# Editing a minibinder against a Sphingomonas GntR-type protein

The target is an HTH GntR-type domain-containing protein from Sphingomonas, possibly a single domain of it: MQEKWGIERGGRGDPYERAYRGLRRDLVTGAVLPGDQIVVIEAAKRLGISPTPVREALAHLAGERLIEDRRRHGYFVPLPSWFDLVELYDLCELHLVAALREAGRSGASAPVGATEVEATSVQMDPLGEKFAAVMCLSRNTRLVLAGCSFIDCLAAARRFQVGIYGEDEALATLSALLSAGDWRQAVAVLCRILRRCRGHAEPVARAMAAAHRARNRADIV

The starting design is a 63-residue minibinder: SVPEYIEEIKKAIKAAKSKKELQKLFATFALAFAEFEETNDDDGEEAKAFIKLLVEFIKKIQQ

Backbone model:
Amino acid sequence: MQEKWGIERGGRGDPYERAYRGLRRDLVTGAVLPGDQIVVIEAAKRLGISPTPVREALAHLAGERLIEDRRRHGYFVPLPSWFDLVELYDLCELHLVAALREAGRSGASAPVGATEVEATSVQMDPLGEKFAAVMCLSRNTRLVLAGCSFIDCLAAARRFQVGIYGEDEALATLSALLSAGDWRQAVAVLCRILRRCRGHAEPVARAMAAAHRARNRADIV
Amino acid sequence: SVPEYIEEIKKAIKAAKSKKELQKLFATFALAFAEFEETNDDDGEEAKAFIKLLVEFIKKIQQ
């Protein structure tokens, strides 16, 4: 009798790693709303994983600032302000530009983790996937991990932005430049995209906050 | 008018064929609610209708 196997479904991988990936996927795909509480027991049931590895994964995500640990109140999905979004986009741009400039200095597009990131990364919006691919051009693993954290922090904001304004047409241009290895022109296009993201940040932050307020008001009623 | 807008959104939700389309409608509707709150009494019947529809939206997206 394999009760452990039934609980874990398929028996693949460390339950902690599965909890971490599942929670991160929830954040990136919008399975949870900005400002929502993540309740350990409910998340464990949804993921089909016991509560202990889920709680450990939440603590890890909180250490990465992908989730907020509010002492005595639990774990919460971040709800960035307009100013938070601008600062996050600034940091995101800094890391992306660093990766592109590294690729330009090396003069070669060595296969660095890009396939592995795409194979193991959570399903993300097209711009987020492109940003992650840019980060994976770098051989500096710490830069890649930090950049991908900022990309993931901004996933909800990008979903709201696309909903309000549509997809940025420059994404196709960026994709073509990356495929051609034109790193200098890719930097220029990337910076224009991120300038527009910052320019949209106020209405995006307002929409996310309003959705959260509506959720709270319905719960009180 | 708010009642007409809400009925338009309800029809669009019913016609949507993917979660991606639902997310796009949700973002636009959430911004409209934010703008409504800035210019209207937020405890009236129109505010309650907005909130009810936003919550129904959230439930559909999270399925």

The site is mostly helical. Target F160, G163 and I164 lie beside a stretch from P203 to D219, where alanines offer a low, nonpolar surface among arginines. The binder meets it with its second and third helices. Residues numbered above 63 belong to the target, and lower numbers are the binder's unless marked otherwise.

All structures and effects on binding here are computed, and none has been checked by experiment. Each step makes two replacements in the running best, initially the starting design.

## Step 1

E37S in helix 2 and V55T in helix 3 give a predicted loss. E37 forms salt bridges with R213 and R217, whereas the short, neutral serine manages only a hydrogen bond to R213. Threonine rests on A218 as valine does, so the missing charge is the likelier cause.

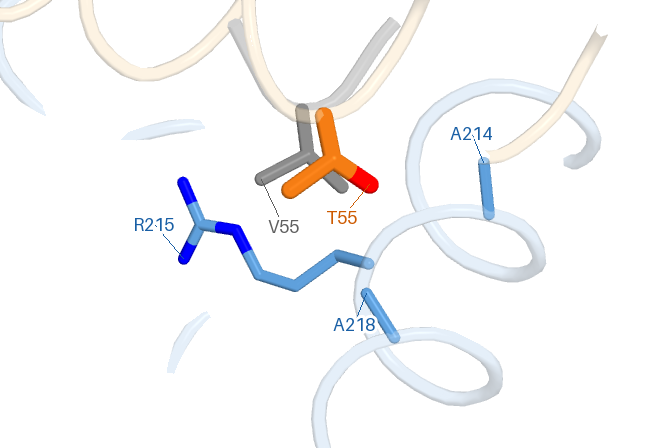
V55T near target A214, R215 and A218, with the old side chain gray, the new one orange and target residues blue. In every panel, a dashed line is a polar contact in that particular model; only those that persist from model to model count as bonds in the text.

## Step 2

With I51M and I61L, both in helix 3, the design is inferior by the score. I51 lies across A214, R217 and A218, but the flexible methionine reaches only R217. Position 61 makes no steady contact either way. F26 also loses target L33, and F33 loses A210, suggesting a looser fit overall.

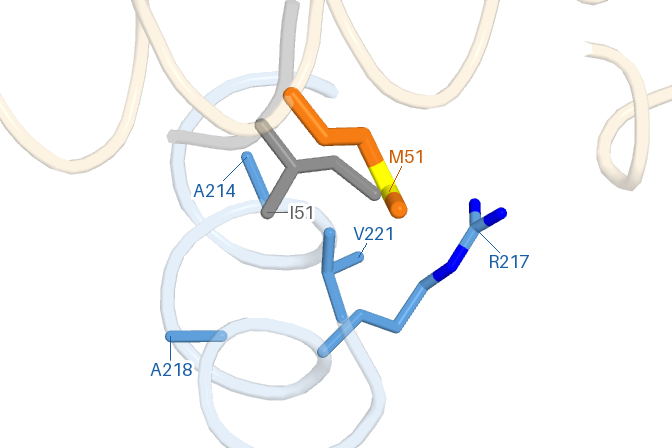
I51M beside target A214, R217, A218 and V221.

## Step 3

Predicted affinity falls sharply with F33K and I51V, and the model cannot place the binder reliably. In the running best, helix 2's F33 covers A210 and A214. Lysine would trade that ring for a positive charge near arginines, a plausible problem, though the smaller valine at 51 may contribute.

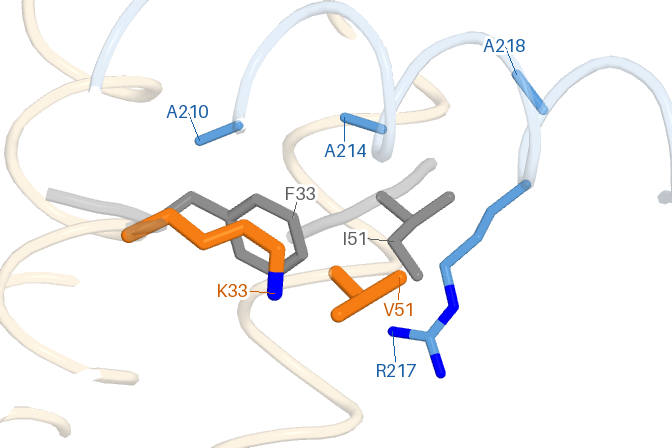
I51V and F33K with target A210, A214, R217 and A218.

## Step 4

E37Y and E38F are computed to be highly unfavorable, leaving no trustworthy binding pose. These helix 2 glutamates pair with arginines, E37 with R213 and R217, and E38 with R206. Bulky, uncharged rings cannot form those salt bridges, which probably explains the result.

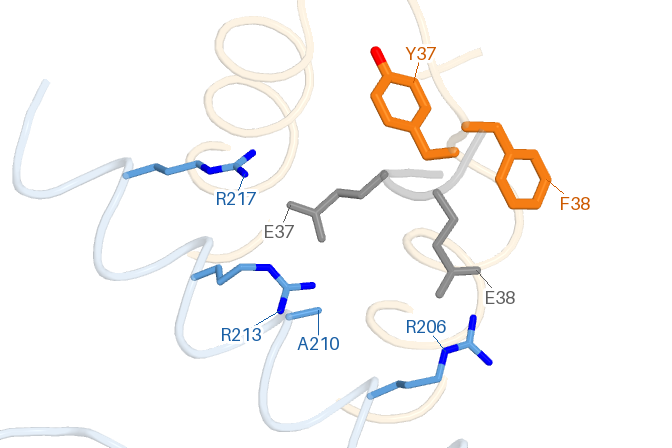
E37Y and E38F, laid onto the earlier pose, with target R206, A210, R213 and R217.

## Step 5

T28Q in helix 2 and I58R in helix 3 are predicted to stabilize the complex. Glutamine keeps threonine's hydrogen bond to the G163 backbone and also packs against that glycine. Arginine preserves isoleucine's packing on target L33 and R215 and adds a salt bridge to target D36, despite the like charge of nearby R215.

Q23 also gains a hydrogen bond to the backbone of target T29. Either replacement could drive the improvement, and both enter the running best.

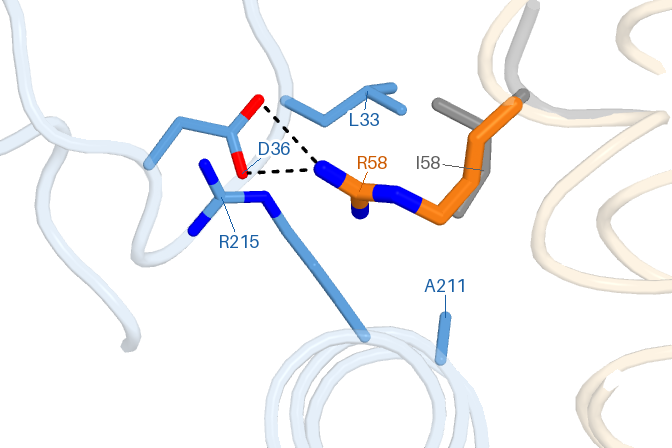
I58R among target L33, D36, A211 and R215.

## Step 6

D43S, in the loop between helices 2 and 3, and I51L leave predicted affinity about level. Serine gives up a salt bridge to R217, and leucine keeps only A214 of isoleucine's partners. F33 loses its packing, but new contacts from A30 and R58 to A211 may compensate. Neither replacement is kept.

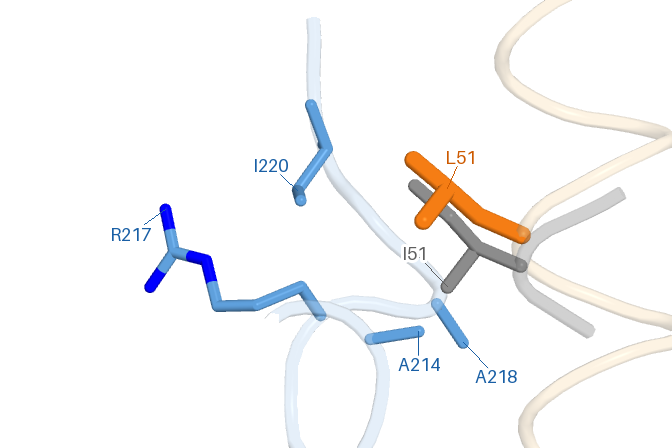
I51L near target A214, R217, A218 and I220.

## Step 7

Q28Y and A30L, both in helix 2, bring a large predicted loss, with no dependable placement of the binder. A30 sits against A207, where leucine may simply not fit. Tyrosine could also disrupt the hydrogen bond Q28 makes to the G163 backbone.

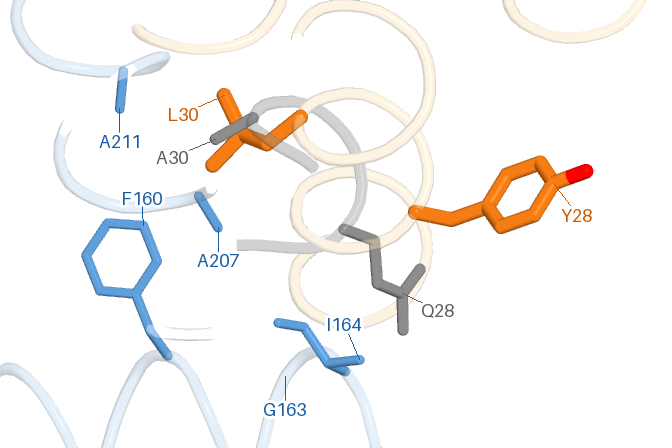
A30L and Q28Y with target F160, G163, I164, A207 and A211.

## Step 8

A12K and F33Y make the design superior by the score, and it becomes the running best. Tyrosine covers A210 and A214 just as phenylalanine does, and its hydroxyl adds a hydrogen bond to R217. This suits a nonpolar patch with a polar rim. Position 12, in helix 1, has no steady target contact, so tyrosine is the likelier contributor.

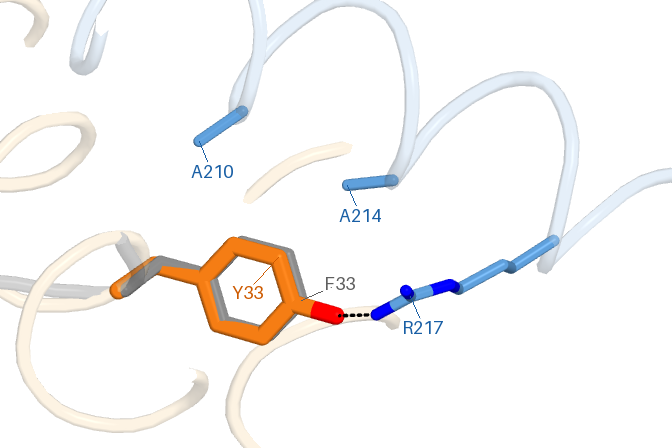
F33Y with target A210, A214 and R217.

## Step 9

D42L and V55N are predicted to destabilize the complex severely. The loop's D42 packs against R217 and forms a salt bridge with it, and leucine does neither. Asparagine turns valine's glancing contacts into packing on A218 and a hydrogen bond to the A214 backbone. Those additions may not repay the lost charge pair, or the cost of burying a polar group.

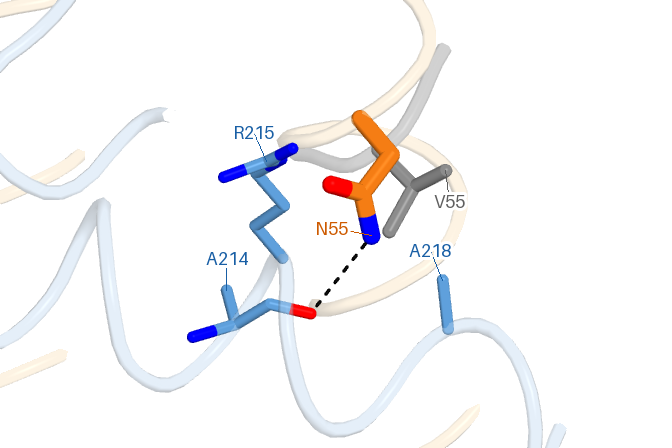
V55N beside target A214, R215 and A218.

## Step 10

Q23F and R58I produce no clear change in the score, so the running best stands. In helix 2, phenylalanine exchanges Q23's hydrogen bond to target T29 for packing on R159 and F160. Isoleucine keeps the packing at 58 but drops both the salt bridge to target D36 and the like charge beside R215. Gains and losses may cancel.

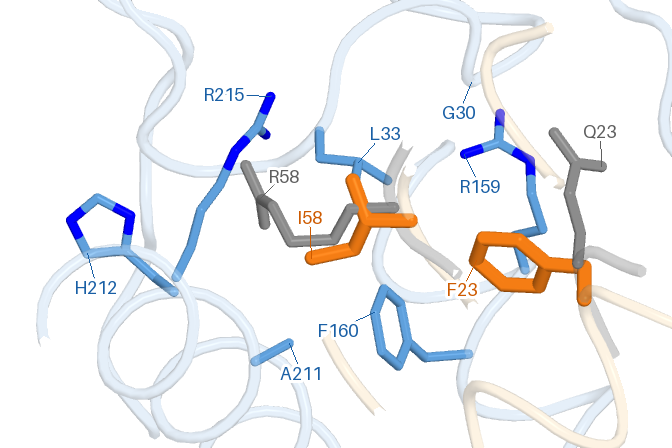
R58I and Q23F with target G30, L33, R159, F160, A211, H212 and R215.

## Step 11

D43N and I51V are computed to be roughly neutral and are not kept. Position 43 now has no steady contact with either side chain, and valine reaches A214, R217 and A218 just as isoleucine does. This tolerance points to lysine as the main trouble in step 3.

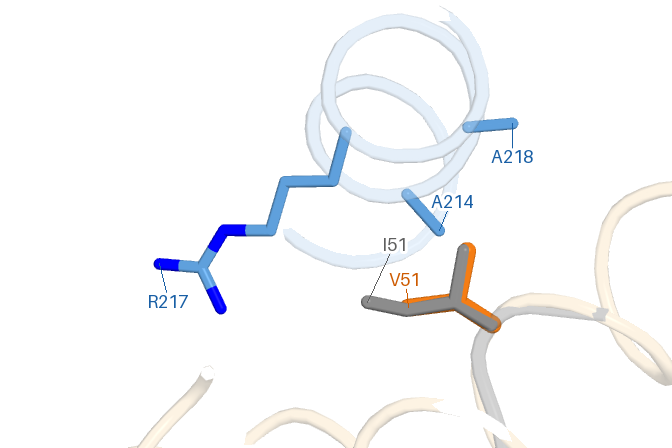
I51V against target A214, R217 and A218.

## Step 12

Predicted affinity falls steeply with A30K and L54V, and the binder's position becomes uncertain. Lysine puts a long, charged chain where A30 meets A207, while valine shortens the helix 3 side chain resting on A214. Together with step 7, this suggests little room at 30, though neither step tests it alone.

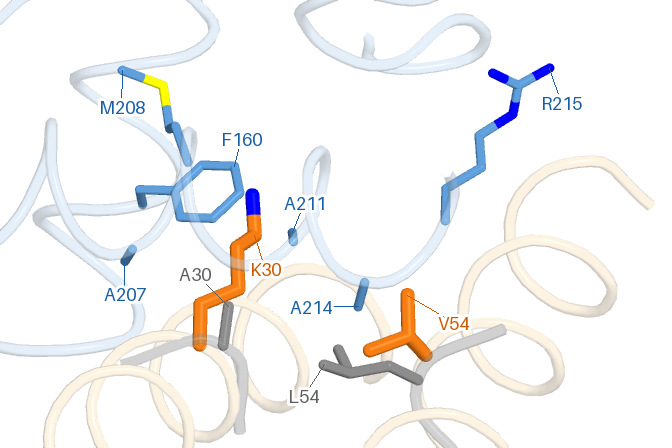
A30K and L54V, laid onto the earlier pose, with target F160, A207, M208, A211, A214 and R215.

## Step 13

E37M and I51L leave the design far inferior by the score. Methionine loses the salt bridges to R213 and R217 and finds no steady contact. Leucine lets go of A218, and Y33 loses both A214 and its hydrogen bond to R217. Since I51L is tolerated in step 6, the missing glutamate is the stronger suspect.

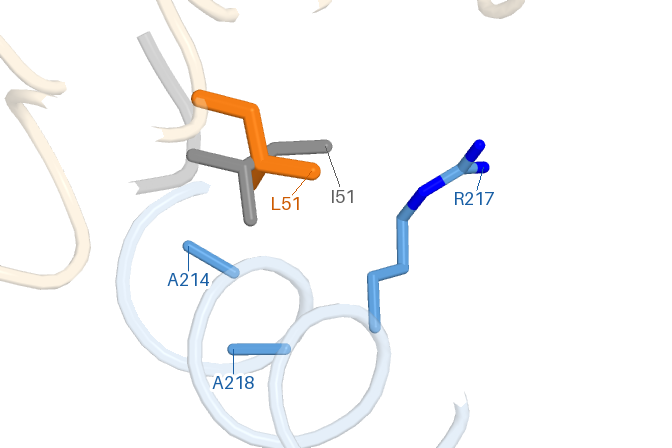
I51L with target A214, R217 and A218.

## Step 14

I51V and L54I yield a predicted gain, and both join the running best. Valine keeps R217 and A218 but releases A214. Isoleucine at 54 spreads over A214, R215 and A218, where leucine meets only A214.

Nearby, F29 gains A214, A30 gains A211, and R58 switches its salt bridge from target D36 to D219, while F26 and R58 leave target L33. Step 11 suggests valine does little by itself, so the benefit probably comes from I54 or the pairing.

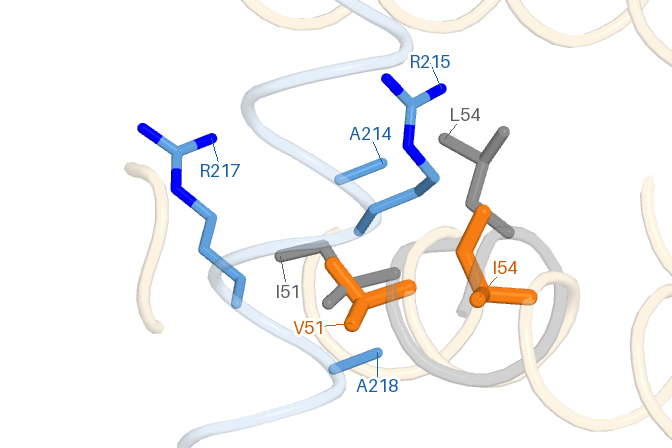
I51V and L54I along target A214, R215, R217 and A218.

## Step 15

Q23M and A47D are computed to be strongly unfavorable. Position 23 only grazes the target with either side chain. In helix 3, D47 makes a new salt bridge to R217, as does D43, but E37 loses its own, D42 stops packing there, and F29 leaves A214. The extra acid may compete for an arginine that is already well supplied.

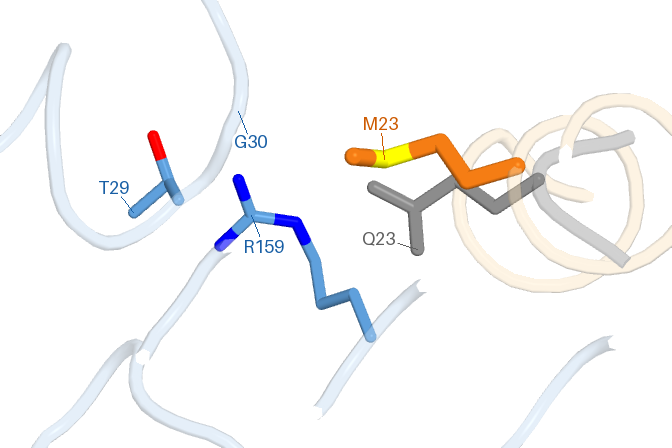
Q23M near target T29, G30 and R159.

## Step 16

With I6V in helix 1 and K20D in helix 2, predicted affinity hardly moves. Neither position has a steady target contact before or after, which may be why even a charge reversal is tolerated. The running best is unchanged.

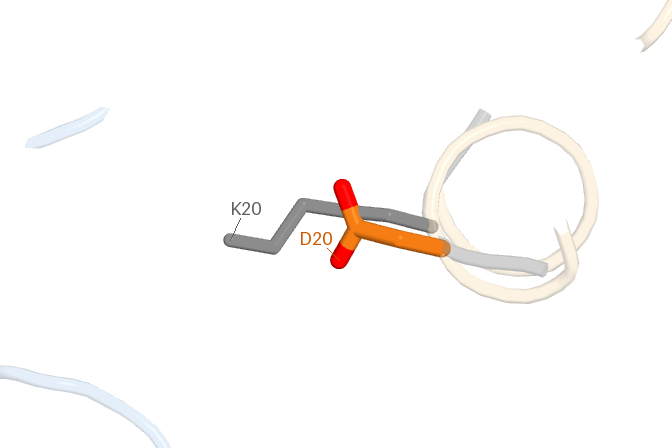
K20D, with no target residue close enough to be drawn.

## Step 17

Q23M and E38D result in a predicted loss. Methionine again only brushes the target, and aspartate keeps the salt bridge to R206. Farther away, F29 loses A214, I54 loses A218, and R58 loses D219. The shorter acid might shift the binder, but the local contacts do not explain the outcome, and Q23M also appears in step 15's loss.

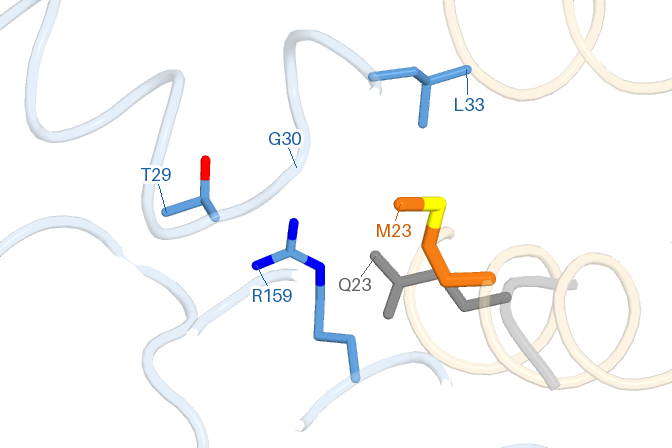
Q23M beside target T29, G30, L33 and R159.

## Step 18

Y33F and I54L are predicted to destabilize the complex. Phenylalanine keeps the packing on A210 and A214 but cannot hydrogen-bond to R217, and leucine retreats to A214 alone. The F29, A30 and R58 contacts gained in step 14 disappear too. This supports Y33 and I54 as a pair without separating their contributions.

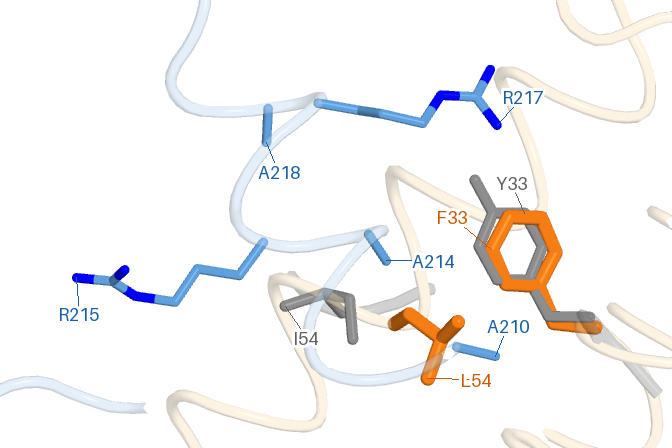
Y33F and I54L with target A210, A214, R215, R217 and A218.

## The final design

The best design comes from step 14 and carries A12K, T28Q, F33Y, I51V, L54I and I58R. It is far superior to the start by the score, and its interface is modeled with confidence.

Its sequence is: SVPEYIEEIKKKIKAAKSKKELQKLFAQFALAYAEFEETNDDDGEEAKAFVKLIVEFRKKIQQ

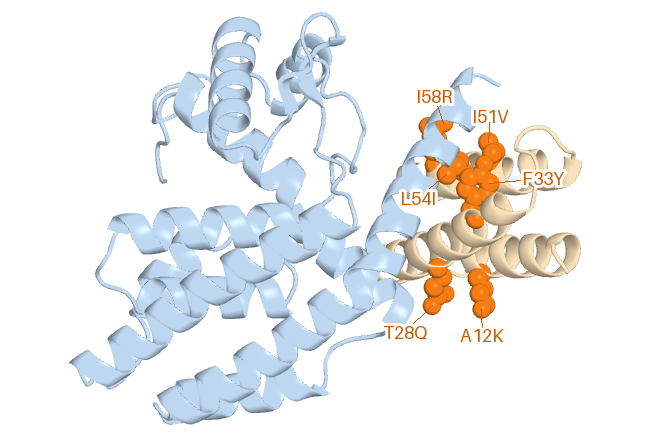
The final complex, with the target pale blue, the binder pale orange and side chains that differ from the start as orange spheres.

## What this target wants

The predictions favor a close, largely nonpolar fit along helix 2. F26, A27 and A30 meet F160, L31 covers I164, P203 and A207, and Q28 hydrogen-bonds to the G163 backbone. Position 30 appears to need a small side chain. Position 33 favors a ring over A210 and A214, preferably tyrosine, which also reaches R217.

On helix 3, the favored pairing is compact, branched V51 and I54, together covering A214 through A218. R58 reaches D219, although its charge is not shown to be essential.

Around this core, the models favor acids facing the arginines: E37 for R213 and R217, E38 for R206, and D42 for R217. Every variant that neutralizes one of them brings a predicted loss, though always alongside another replacement. The changes to avoid are removing those charges, enlarging position 30, putting lysine at 33 and, more tentatively, crowding R217 with another acid at 47.